The target is a DUF4238 domain-containing protein from the Rhizobium/Agrobacterium group.

Target sequence: MHWGVRLIHQGRQLLTSDRPVRLEFPLRSEKSFLTLPIGPRRLFVAAKSPRGLDQLLHGDPRVLVGRNNRRVVRQARQFVFAADDSERDWVSKHLAKEAQPGFFDFIRGASVKR

Starting minibinder sequence: MLKRKKLRGGYAYAVNDDDDDVDVDDNEAPYYTVKPKEDEEKGELTLEAYDEDGRPVFSITLPL

Backbone model:
């Protein structure tokens, strides 16, 4: 995979959670990509193809942040984290009501999460 | 009503909607840092995630 860090200069901040890794498509797919928030305006990104990485690094930041925030909130097990309190109502609205597919995505190494 | 706790570096919201306090350390860092490590010989990319104290939290190994 090719990787980089996407900076979000304005607008909504990235949320994170105890399941912060977003993986799209099977790893064998040329469309496969991964995102992981590493700060309120810093997103680690990786993609199978150089074009996929370019889209993550240069695509619409509002779409990227919105999809990250929805995914990390819906896949959270115990906690959602934010840098400020502005998204409280949005988080409340988007919590999942049933078991999350993201559980199997890579929380295995997060042994501090119980 | 969504339960929350103020942390040193942000806020934590509890996923479970019960009456208990949010059970997380005040000093818990909301965001991990990530160190990508490439191993061209094995064709692997390893993502090592660390908390604010520099302690390892998880790692992910992906094909390069």
């Amino acid at each position: 995979m090719h990787w980089g860090v996407r900076l979000i200069h304005q607008g909504r901040q990235l949320l994170t959670s105890d399941r912060p890794v977003r993986l799209e498509f099977p790893l064998r797919s040329e469309k496969s990509f991964l995102t992981l928030p590493i700060g309120p305006r810093r997103l680690f990104v990786a993609a199978k193809s150089p074009r996929g990485l370019d889209q993550l690094l240069h695509g619409d930041p509002r779409v990227l942040v919105g999809r990250n925030n929805r995914r990390v909130v819906r896949q959270a097990r115990q906690f959602v984290f934010a840098a400020d309190d502005s998204e409280r109502d949005w988080v409340s609205k988007h919590l999942a009501k049933e078991a999350q597919p993201g559980f199997f995505d890579f929380i295995r190494g997060a042994s501090v999460k119980r | 009503m969504l339960k929350r706790k103020k942390l040193r570096g942000g806020y934590a919201y509890a996923v479970n909607d019960d009456d208990d306090d949010v059970d997380v350390d005040d000093n818990e860092a909301p965001y991990y840092t990530v160190k990508p490590k490439e191993d061209e010989e094995k064709g692997e990319l390893t993502l090592e995630a660390y908390d604010e104290d520099g302690r390892p939290v998880f790692s992910i190994t992906l094909p390069l």

Nothing here is measured in a lab: every structure and every outcome is a computed prediction.

The substitution A14P falls in the binder's second strand, where Ala14 only grazes target Gln78, Phe79 and Leu95. The variant is predicted to behave as a compromised binder, so the starting design remains the parent sequence. Pro14 rests against target Phe79, but binder Val22 loses that ring and binder Ile60 loses target Phe106. Proline may distort a stretch in which the neighboring binder residues, Tyr13 and Val15, both hydrogen-bond to the target backbone.

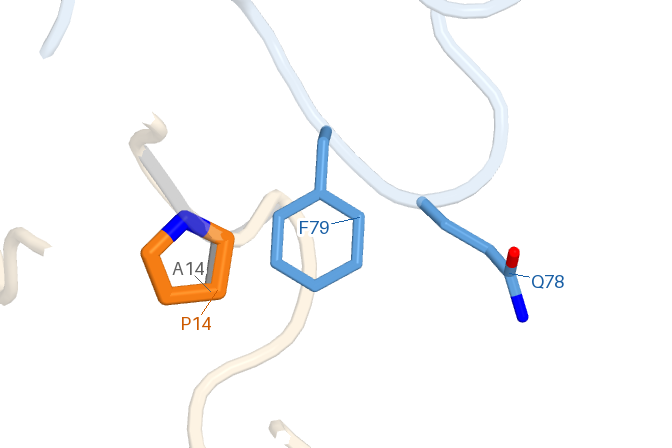
A14P beside target Gln78 and Phe79, with the old side chain in gray, the new one in orange and target residues in blue. Each close-up shows one of several predicted models, with close polar atoms joined by dashes; the discussion ignores those that don't recur across predictions.

P36K replaces a proline in the binder's third strand that sits against target Trp3 and Phe44. Its predicted interface is far worse than that of the parent sequence. Lys36 still reaches both rings, yet binder Val34 parts from target Phe44, binder Leu47 from target Leu34, and binder Ile60 from target Phe106. A flexible, charged side chain probably suits this hydrophobic patch poorly, and the proline may also hold the surrounding packing in place.

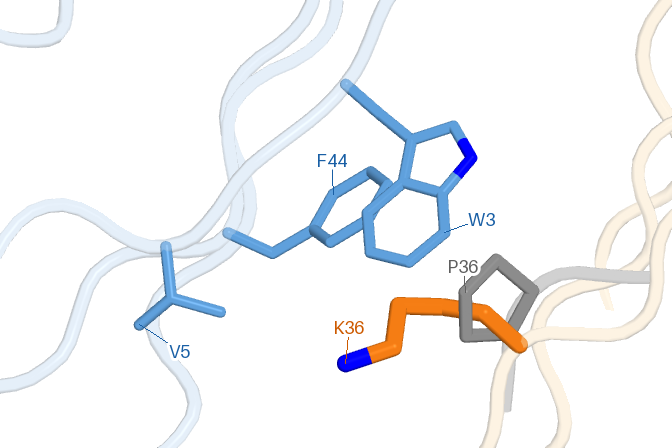
P36K with target Trp3, Val5 and Phe44.

Y32D changes a binder loop tyrosine that lightly brushes target Pro20, Pro37 and Ile38. If we introduce it, we expect much looser binding. The variant cannot be placed reliably on the target, so there are no new contacts to interpret. One possibility is that a carboxylate is costly to strip of water beside these nonpolar residues.

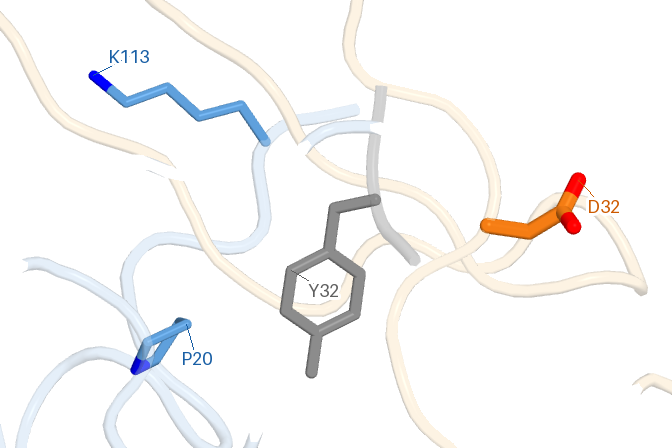
Y32D with target Pro20 and Lys113.

P63L lies in the binder's fifth strand, where Pro63 shares a backbone hydrogen bond with target Met1. In the model, this variant behaves as a binder about equivalent to the parent sequence, and it is not kept. Leu63 bonds to the backbone of target Arg114 instead. Binder Leu45 and Leu64 now touch target Met1, while binder Glu38 loses its hydrogen bond to target Trp3. Contacts around the target's chain ends seem to be exchangeable at little cost.

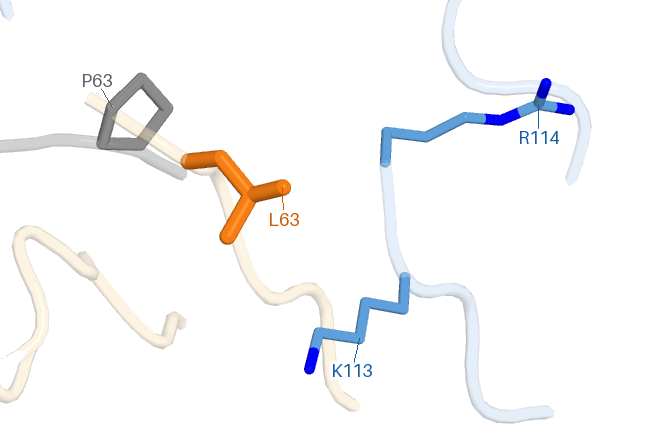
P63L with target Lys113 and Arg114, the old binder laid onto the new pose.

G10E adds a side chain to a binder loop glycine in marginal contact with target Ala82 and Ala83. The computed interface is far worse than that of the parent sequence, and no dependable binding arrangement emerges. Glycine may permit a backbone turn that glutamate disfavors, just before binder Tyr11 pairs with target Ala82. There may also be too little room for a side chain.

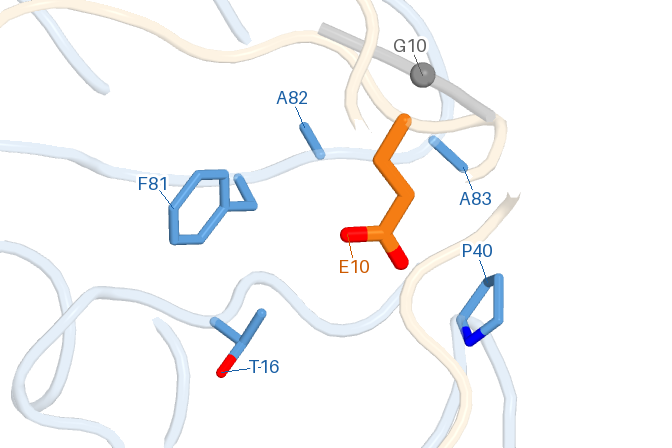
G10E with target Thr16, Pro40, Phe81, Ala82 and Ala83.

V57K alters a valine in the binder's fifth strand that skims target Gly109, Ala110 and Ser111. With this substitution we expect roughly steady binding, and the parent sequence stands. Lys57 only grazes target Arg114. Binder Ser59 and Thr61 gain backbone hydrogen bonds to target Lys113 and Ser111, respectively, while binder Ile60 leaves target Phe106. The position is probably exposed enough to accept a charge, and the new pairing with the target's tail brings no evident net gain.

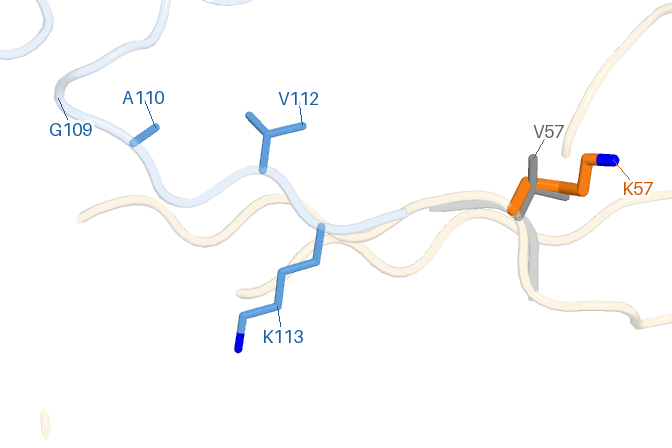
V57K with target Gly109, Ala110, Val112 and Lys113.

V15P affects a binder loop residue nestled among target Ala76, Arg77, Gln78, Phe79 and Leu95, with a backbone hydrogen bond to Gln78. The variant is modelled as a weaker binder than the parent sequence. Pro15 retains only target Leu95. Binder Ala14 picks up target Phe79, but binder Leu2 loses target Arg88 and Val91. Proline has neither valine's branched shape nor an amide hydrogen, which plausibly explains the loss of both packing and backbone pairing.

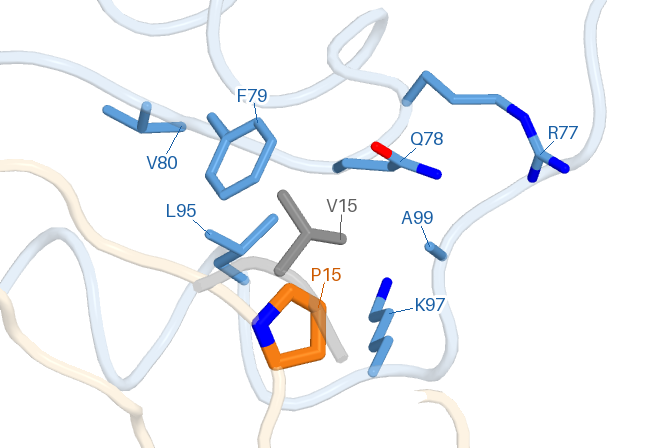
V15P with target residues including Arg77, Gln78, Phe79, Val80 and Leu95.

Y32L puts leucine in place of the binder tyrosine at the fringe of target Pro20, Pro37 and Ile38. Its predicted interface is better than that of the parent sequence, and the substitution is carried forward. Leu32 lies against target Arg108, whose side chain offers a nonpolar stretch below its charged tip. Taken with the aspartate result, this suggests that the site prefers a hydrophobic residue and accommodates leucine more readily than a broad aromatic ring.

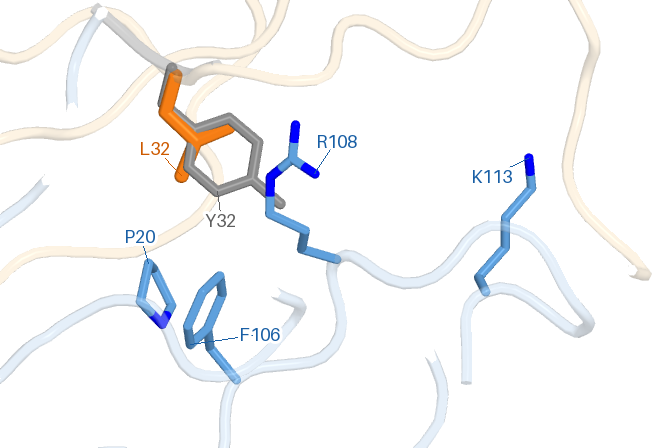
Y32L with target Pro20, Phe106, Arg108 and Lys113.

Y11S, made on the parent sequence that now carries Leu32, shortens a residue in the binder's second strand. Tyr11 leans on target Asp84 and Asp85 and shares a backbone hydrogen bond with target Ala82. If we introduce serine, we expect far looser binding. The model finds no trustworthy placement for this variant. Since serine could make the same backbone bond, the likely loss is the ring, both for its packing and for its tendency to favor a strand.

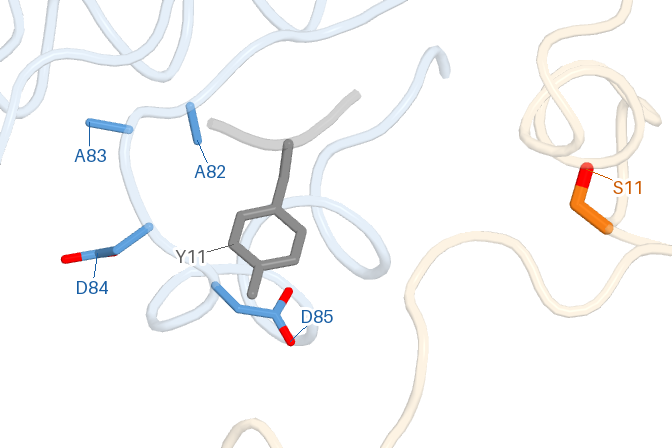
Y11S laid onto the earlier design's pose, with target Ala82, Ala83, Asp84 and Asp85.

L45F enlarges a leucine in the binder's fourth strand that contacts target Trp3. The variant is predicted to behave as an improved binder, and Phe45 joins Leu32 in the parent sequence. Phe45 covers target Met1 as well as Trp3. Binder Glu38 trades its hydrogen bond with target Trp3 for packing against that ring and a bond to the backbone of target Met1. Farther away, binder Val24 gains target Phe81 and binder Tyr31 releases target Ala83. The larger, flat side chain probably fills the space beside the methionine and tryptophan more completely.

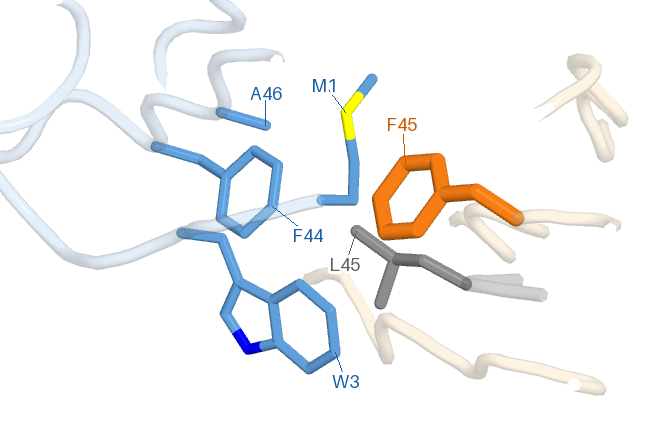
L45F with target Met1, Trp3, Phe44 and Ala46.

V15A trims the binder valine that fits between target Leu95 and the target stretch from Ala76 to Phe79. The modelled interface is far worse than that of the parent sequence. Ala15 keeps the backbone bond to target Gln78 but packs only against target Leu95. Binder Ala14 gains target Phe79, while binder Met1 and Leu2 let go of target Arg88. Backbone pairing alone appears insufficient without valine's methyl groups to fill the site.

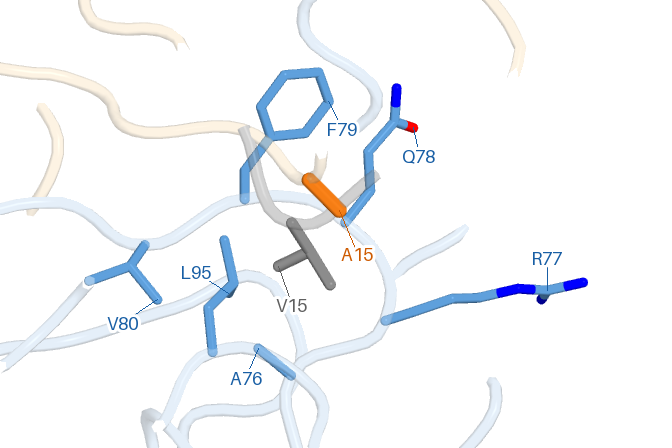
V15A with target Ala76 through Val80 and Leu95.

V15W places a large aromatic residue at the same binder position, where valine both packs and bonds to target Gln78. If we introduce it, the prediction is much looser binding. Trp15 touches all of valine's partners and target Val80 too, but the backbone bond is gone, and binder Met1 and Leu2 again lose target Arg88. Its bulk probably pushes the backbones apart. Of the residues tried here, only valine combines broad packing with the hydrogen bond.

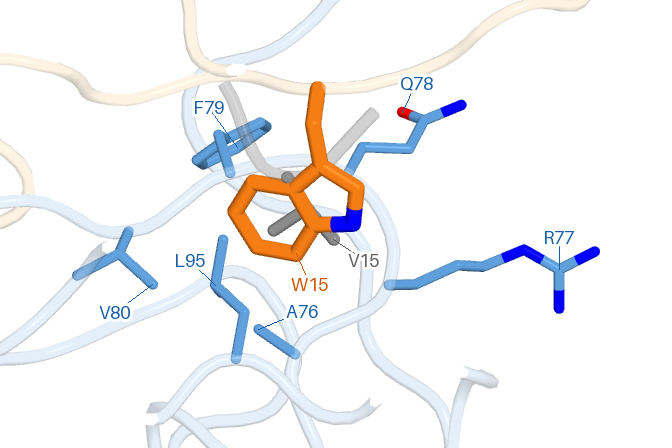
V15W with target Ala76 through Val80 and Leu95.

V24K replaces a binder loop valine lying across target Phe79 and Phe81. The variant is expected to behave as a poorer binder than the parent sequence. Lys24 makes no lasting contact with the target. Elsewhere, binder Ile60 moves from target Val21 to target Ala110 and Val112, and binder Ser59 pairs with the backbone of target Lys113. The lysine likely turns toward water and leaves the aromatic rings less covered, a loss that the new tail contacts do not appear to repay.

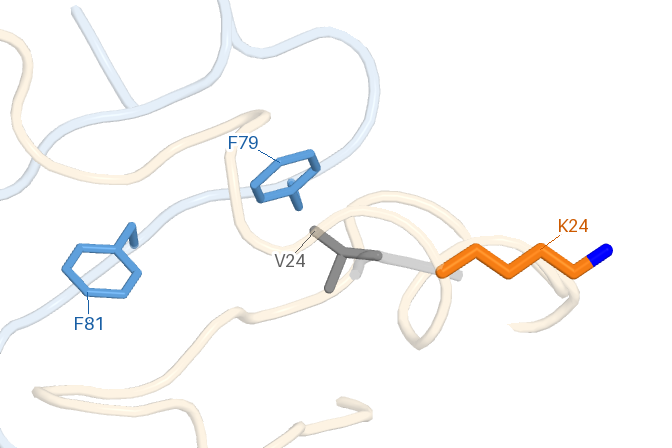
V24K with target Phe79 and Phe81.

P30L changes a binder loop proline that touches target Phe81 and hydrogen-bonds through its backbone to target Arg108. Its computed interface is about equal to that of the parent sequence, so proline stays. Leu30 contacts target Phe81 and Ala82 but lacks the hydrogen bond. Binder Val15 also loses target Leu95, and binder Val24 loses target Phe81. The gains and losses may simply cancel.

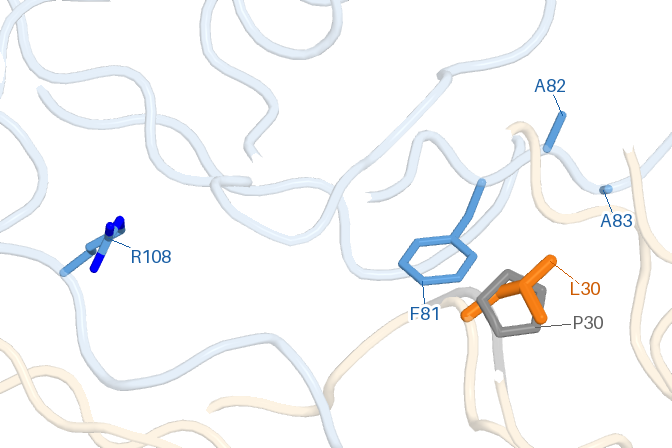
P30L with target Phe81, Ala82, Ala83 and Arg108.

V22I adds a carbon to a binder loop valine resting on target Phe79. With this substitution we expect essentially steady binding, and it is not retained. Ile22 meets the same ring and nothing new, suggesting that valine already covers the surface within reach.

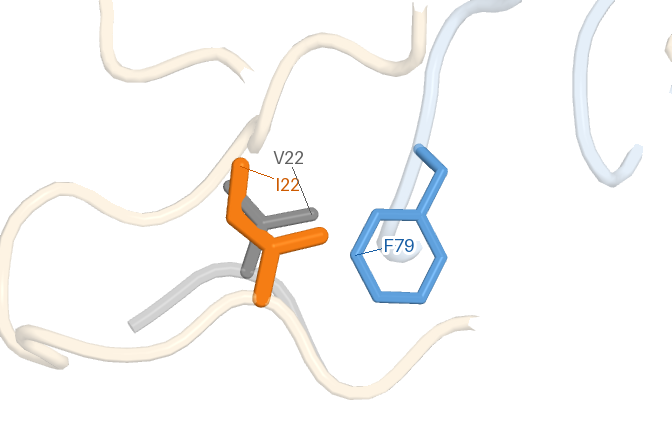
V22I with target Phe79.

V57Q puts a polar side chain in the binder's fifth strand, where Val57 lies against target Arg108 in the current parent sequence. The variant is predicted to behave as a roughly equivalent binder, and valine is kept. Gln57 maintains that contact and adds a hydrogen bond to the backbone of target Gly109. Binder Phe58 gains target Ile107 and Arg108, binder Tyr31 regains target Ala83, and binder Val24 loses target Phe81. The added contacts do not explain the unchanged outcome, although an exposed hydrogen bond may be worth little more than the bond to water it replaces.

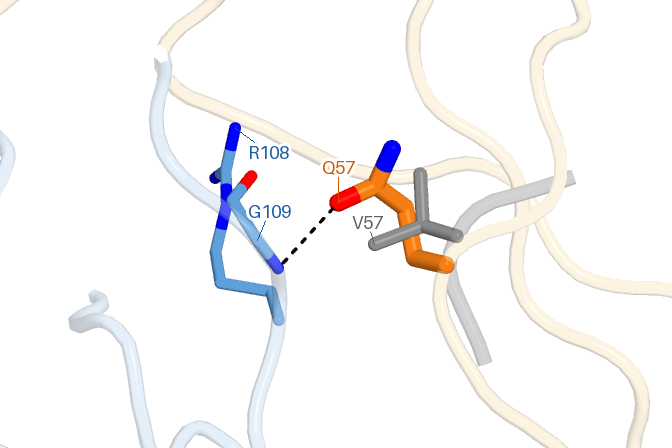
V57Q with target Arg108 and Gly109.

The best design overall carries Y32L and L45F. It is predicted to bind far better than the starting design, and its interface is modelled with confidence.

Final minibinder sequence: MLKRKKLRGGYAYAVNDDDDDVDVDDNEAPYLTVKPKEDEEKGEFTLEAYDEDGRPVFSITLPL

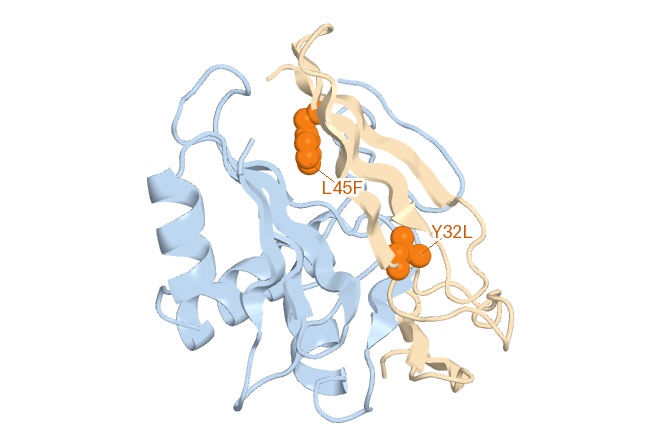
The whole final complex, with the target in pale blue, the binder in pale orange and the side chains changed by Y32L and L45F as orange spheres.

The predictions favor a binder that pairs its backbone with target Gln78, Val80 and Ala82, here through binder Val15, Tyr13 and Tyr11. Side chains matter along this edge too. Binder position 15 does best with valine's compact, branched shape, position 11 with its aromatic ring and position 10 with glycine. The adjacent target Phe79 and Phe81 favor nonpolar cover, supplied by valine at binder position 24, valine or isoleucine at 22, and proline or leucine at 30.

On the hydrophobic surface around target Trp3 and Phe44, the predictions favor proline at binder position 36 and phenylalanine at 45, while leucine at 32 suits the site beside target Arg108. Binder Tyr31, Val34, Leu47, Phe58 and Ile60 add further packing, and binder Leu2 and Arg4 engage the region around target Asp85 and Arg88, though none of these is tested by substitution.

The changes to avoid, by these predictions, are lysine at binder positions 24 and 36, acidic residues at 10 and 32, proline at 14 or 15, serine at 11, and a much smaller or larger side chain at 15. Binder positions 57 and 63 tolerate the substitutions tried, but their extra hydrogen bonds to the target's C-terminal tail bring no predicted gain in binding.